Student: The target is an acyl carrier protein from Pseudonocardia.

Target sequence: MTEPETSALVTIIGKSMGYVLALPPLAPTDDFFGAGGDSGRAMQILSELVVRYGPDDSALAERLHEELVLAMFDDGTPEALAVVIGRY

Starting minibinder: SIEAVVAGMSGEEAREAREEYASLLESHAEVVLMIARRQSPEKRRKLQKVAADLKSLIEEVLA

Tutor: Every structure here, and every gain, loss or lack of effect, is computed rather than measured.

Student: In the first round, are the binder edits V31->L and I35->P together expected to increase affinity for the target?

Tutor: No; a large decrease is expected. V31 only grazes the target's M43 and H65, while I35 rests against its E66 and V69. The variant cannot be placed reliably. Both edits are in the binder's first helix, which proline could disrupt, but their effects can't be separated. The starting design remains the parent sequence, our best so far.

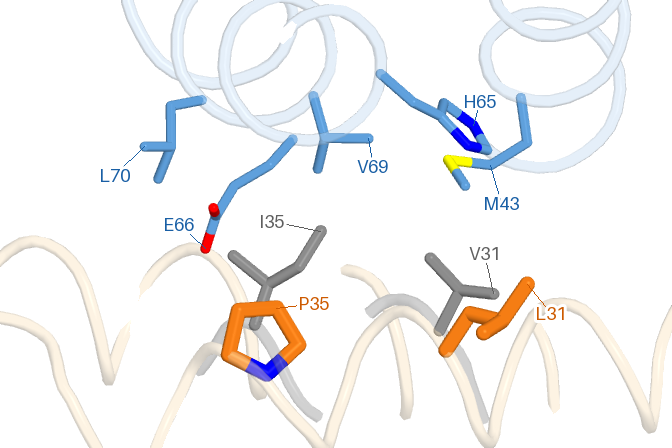
V31->L and I35->P overlaid on the earlier pose near target M43, H65, E66, V69 and L70, with old side chains gray, new ones orange and target residues blue. In every panel, a dashed line is a polar contact in that particular model; only those that persist from model to model count as bonds in the text.

Student: How would L57->Q, in the binder's second helix, change the interaction?

Tutor: It would weaken it greatly, by prediction. Leucine lightly touches the target's D38 and G40, and glutamine brushes those and S39. Such similar contacts don't explain the loss.

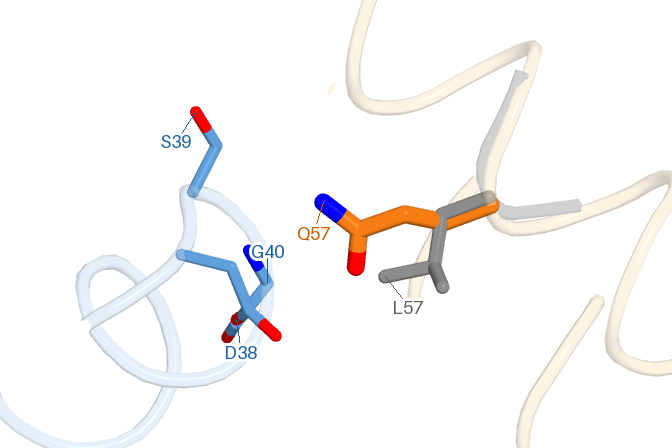
L57->Q beside target D38, S39 and G40.

Student: I'd welcome your opinion on whether L57->Y pushes affinity up or down.

Tutor: Far down, in the model. Leucine's faint contact with target D38 and G40 gives way to an uncertain binding position. The ring may be hard to accommodate, though size alone wouldn't account for the glutamine result.

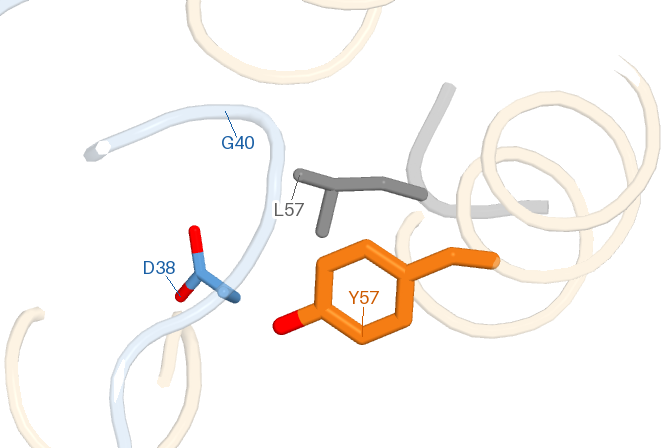
L57->Y near target D38 and G40.

Student: Are Q48->E and K49->R together expected to increase affinity?

Tutor: No; essentially no change is expected. Neither of these second-helix positions holds a steady target contact before or after, so the added negative charge and the exchanged positive side chain have no evident partner. The parent sequence stays.

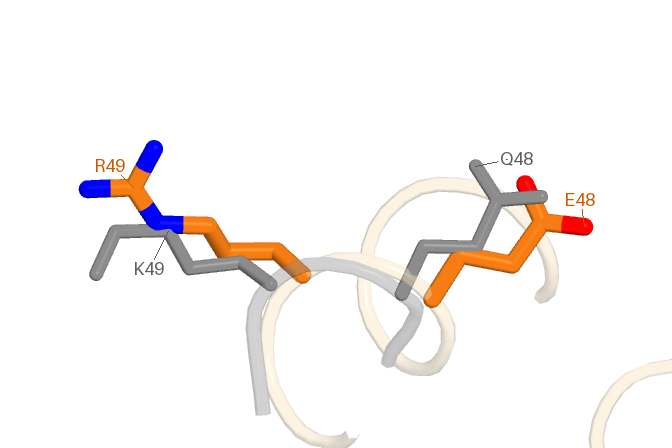
Q48->E and K49->R, with no target residue close enough to draw.

Student: How would V31->S change the interaction?

Tutor: It is predicted to strengthen it. Valine skims the target's M43 and H65, whereas serine skims only H65. A small polar residue may suit this edge of the interface, but no new contact explains the gain. V31->S joins the parent sequence.

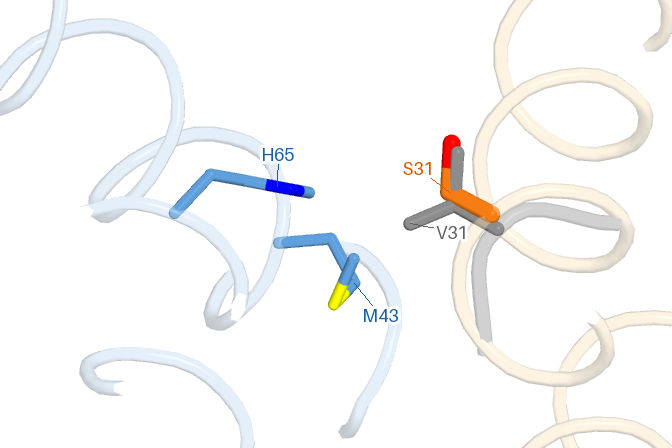
V31->S near target M43 and H65.

Student: With that parent sequence, does L57->Q push affinity up or down?

Tutor: Neither direction, the prediction suggests. Here leucine just reaches target G40, while glutamine lies against D38 and hydrogen-bonds to the G40 backbone. That bond may offset whatever leucine provides. The same edit was very costly earlier, so its effect seems to depend on the surrounding sequence. We keep L57.

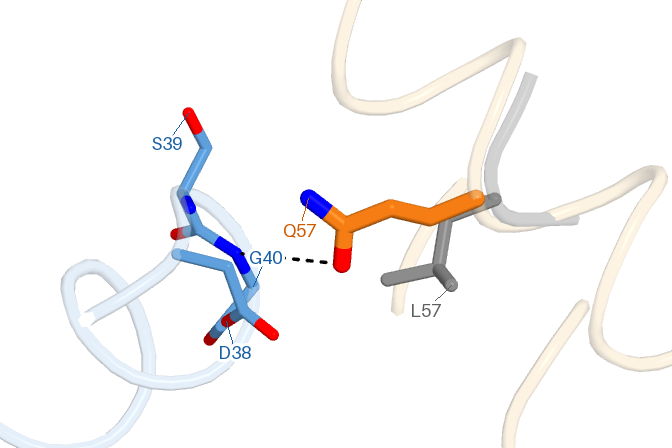
L57->Q alongside target D38, S39 and G40.

Student: Is the pair L24->D and H28->Y, in the first helix, expected to increase affinity?

Tutor: Yes, an increase is expected. L24 leans on the target's Q44, a contact aspartate gives up. H28 sits against target M43 and hydrogen-bonds to Q44; tyrosine loses that bond but lies against both residues. Its broader ring plausibly covers them well, though neither edit can be credited alone. Both enter the parent sequence.

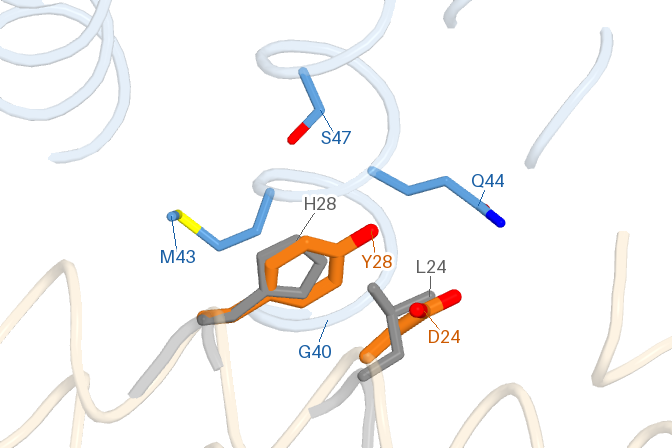
L24->D and H28->Y near target G40, M43, Q44 and S47.

Student: How would L47->M with L57->I change the interaction?

Tutor: The model says it would weaken it severely. In the binder's second helix, L47 brushes target V69 and L70, and L57 brushes D38 and G40. With the edits, no dependable arrangement emerges. Both replacements are hydrophobic, so shape may matter, but I can't say which is responsible.

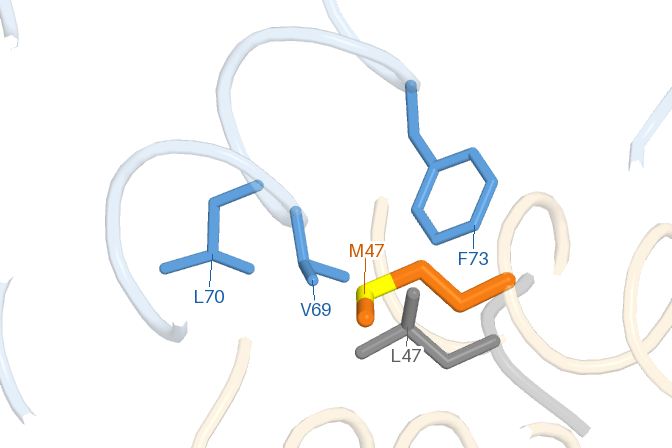
L47->M near target V69, L70 and F73.

Student: What is your view of L54->Y, up or down?

Tutor: Sharply down, as computed. L54 nestles against the target's S39 and M43 from the second helix. With tyrosine, the binder's placement becomes unreliable. I infer that this spot fits leucine but lacks room for a long, rigid ring tipped with a hydroxyl.

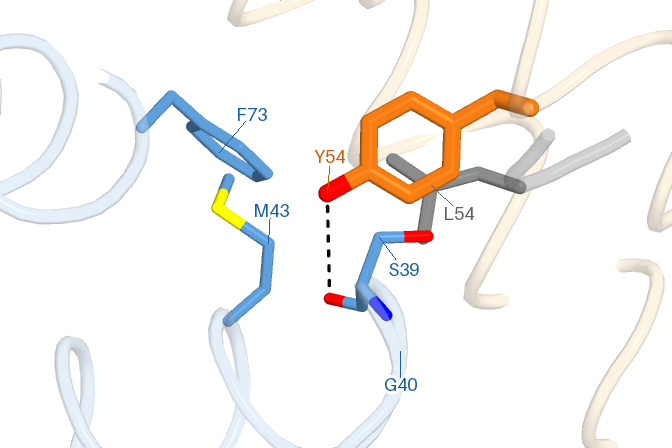
L54->Y among target S39, G40, M43 and F73.

Student: Is R38->V expected to increase affinity?

Tutor: No; a large decrease is expected. From the first helix, R38 forms a salt bridge with the target's E66. Valine is short and uncharged and hardly reaches that glutamate, so losing the charge pair is the likely cause.

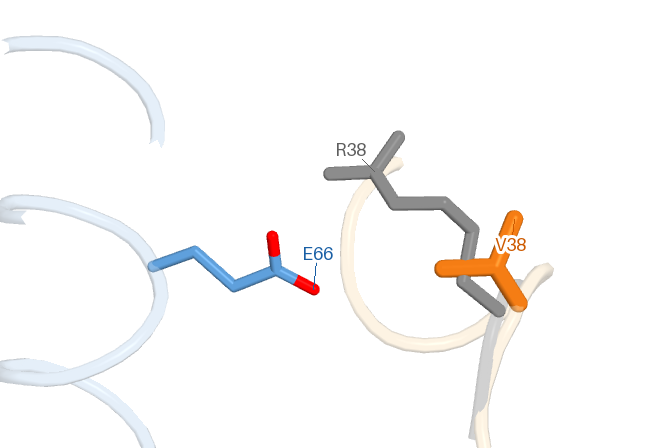
R38->V opposite target E66.

Student: How would M34->R, a helical turn earlier, change the interaction?

Tutor: It likely wouldn't change it, according to the model. Methionine has no lasting target contact, and arginine makes only glancing contact with the target's E62. Opposite charges nearby apparently bring little without a settled salt bridge. M34 stays.

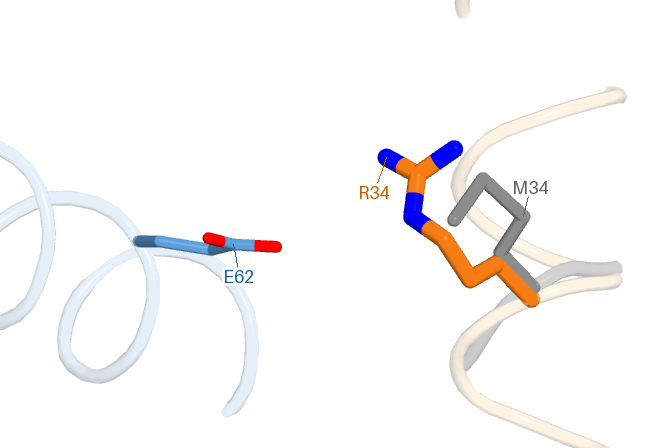
M34->R near target E62.

Student: Would you say V50->W pushes affinity up or down?

Tutor: Down, and the predicted drop is large. V50, in the second helix, makes a hydrophobic contact with the target's F73. Tryptophan leaves the model unsure where the binder sits. Although two aromatic rings can pair well, this much bulk probably holds the surfaces apart.

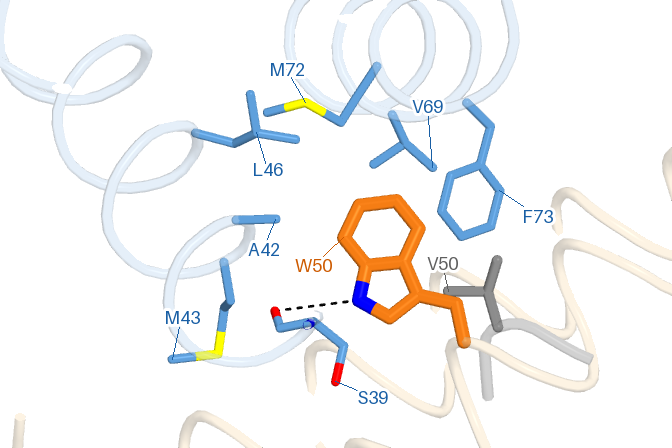
V50->W amid target S39, A42, M43, L46, V69, M72 and F73.

Student: Is I35->Q expected to increase affinity?

Tutor: No; a steep fall is expected. Isoleucine in this parent sequence covers target E66, V69 and L70. Glutamine retains only E66, adding a hydrogen bond to its backbone. Other contacts shift too: binder Y21 hydrogen-bonds to the target's R41 backbone, and binder L25 and K43 meet target G40 and L70. Meanwhile binder Q39 leaves L70, and binder K46 loses its hydrogen bond to the target's F73 backbone. The new contacts apparently can't make up for this, which suggests position 35 needs a hydrophobic side chain.

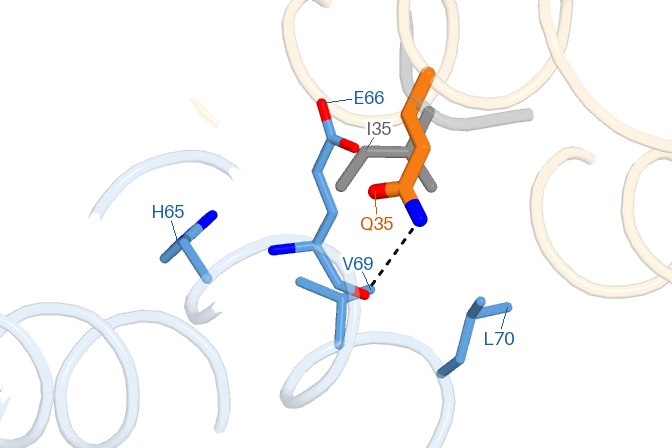
I35->Q beside target H65, E66, V69 and L70.

Student: How would Y28->S change the interaction?

Tutor: It would weaken it considerably, the prediction says. Tyrosine spans the target's M43 and Q44, but serine reaches only M43. Elsewhere, binder L47 gains contact with target F73, while binder Q39 loses a hydrogen bond to target E66. Histidine and tyrosine both engage Q44, so a ring's reach seems valuable here, although this doesn't tell us which edit drove the earlier paired gain.

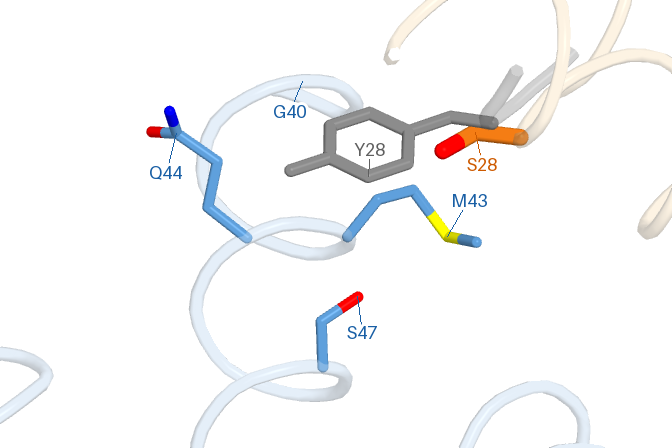
Y28->S near target G40, M43, Q44 and S47.

Student: I'd like your opinion on Q39->P. Up or down?

Tutor: Well down, by prediction. From the loop between the binder's helices, Q39 hydrogen-bonds to target E66 and rests on L70. The proline variant has no trustworthy placement. Proline cannot donate that bond, and its rigid backbone may also reshape the loop.

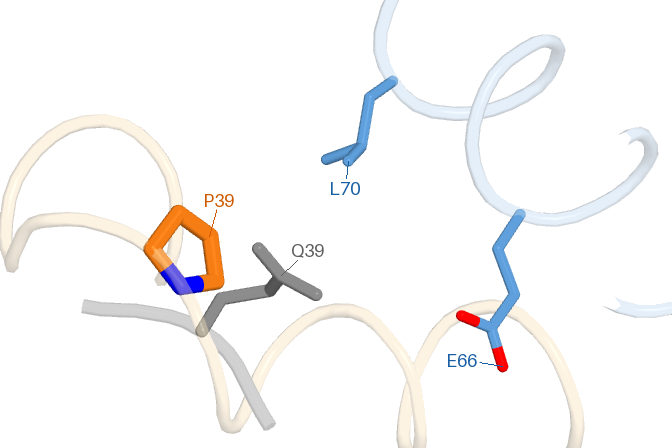
Q39->P next to target E66 and L70.

Student: Is V32->T expected to increase affinity?

Tutor: No; a decrease is expected, though not a drastic one. V32 presses against the target's M43 from the first helix, whereas threonine scarcely meets it. The shapes are similar, but a hydroxyl replaces a methyl group, and that is probably a poorer match for nonpolar methionine.

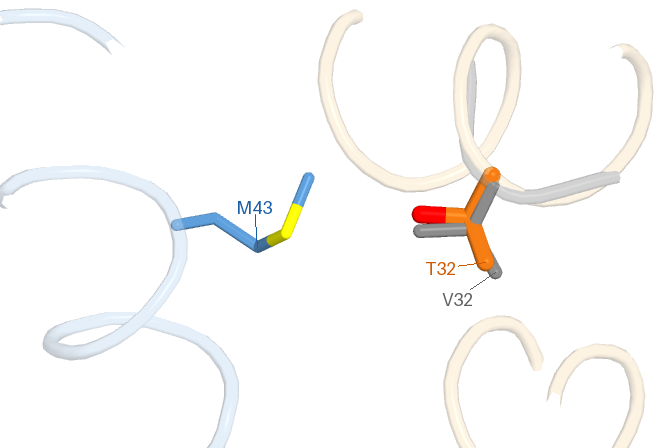
V32->T beside target M43.

Student: How would I2->N change the interaction?

Tutor: It would strengthen it, in the prediction. Position 2 lies in a loop at the binder's N-terminus, and neither isoleucine nor asparagine makes steady contact with the target, so the contacts don't explain the improvement. I2->N is carried forward.

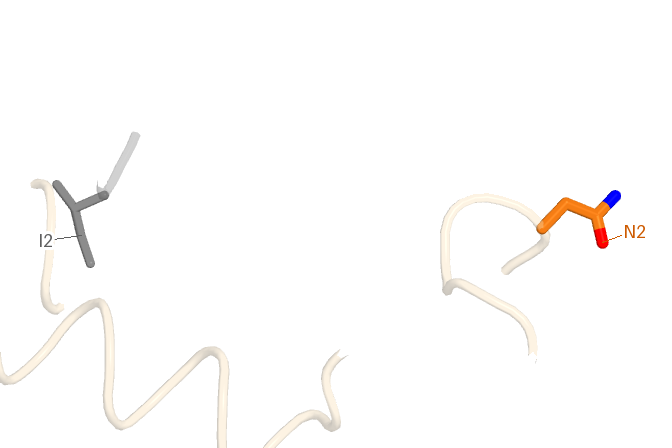
I2->N with the old binder overlaid on the new pose and no target residue close enough to draw.

Student: Which design comes out best overall?

Tutor: The one carrying I2->N, L24->D, H28->Y and V31->S. It is predicted to bind far better than the starting design, and its interface is modelled with confidence.

Final sequence: SNEAVVAGMSGEEAREAREEYASDLESYAESVLMIARRQSPEKRRKLQKVAADLKSLIEEVLA

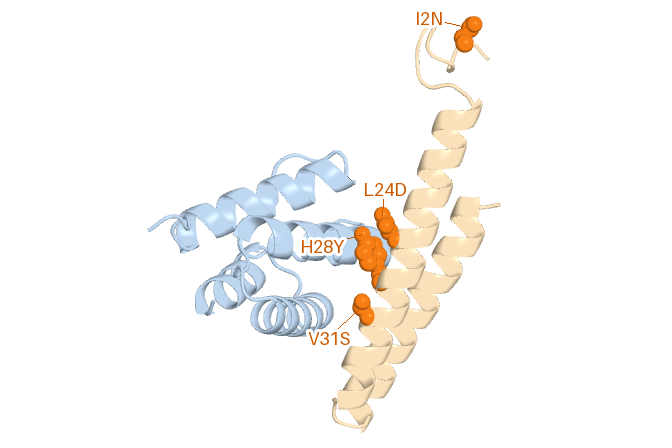
The whole final complex, with the target pale blue, the binder pale orange and the side chains that differ from the start as orange spheres.

Student: So what does this target want from a binder?

Tutor: The predictions favor closely fitted hydrophobic contacts supported by a few polar ones. Around the target's M43, they favor a ring at binder position 28 that also reaches Q44, nonpolar valine at 32, and leucine at 54, which also meets S39. Binder Y21 rests on target G40 nearby, though it is never varied. Along the target's E66 to F73 stretch, they favor hydrophobic I35 against E66 and V69, and compact V50 against F73.

Among the polar contacts, binder R38 supplies a positive charge for target E66, and binder Q39 hydrogen-bonds to the same glutamate while touching L70. Binder K46, also never varied, bonds to the target's F73 backbone. At the margin, serine is preferred to valine at binder position 31, and no replacement tried improves on L57.

The predictions argue against large aromatics at binder positions 50, 54 and 57, polar replacements at 32 and 35, and short side chains at 28 and 38. They also disfavor proline at 39, and probably at 35. The charge edits tried at 34, 48 and 49, away from the main contacts, bring no predicted benefit.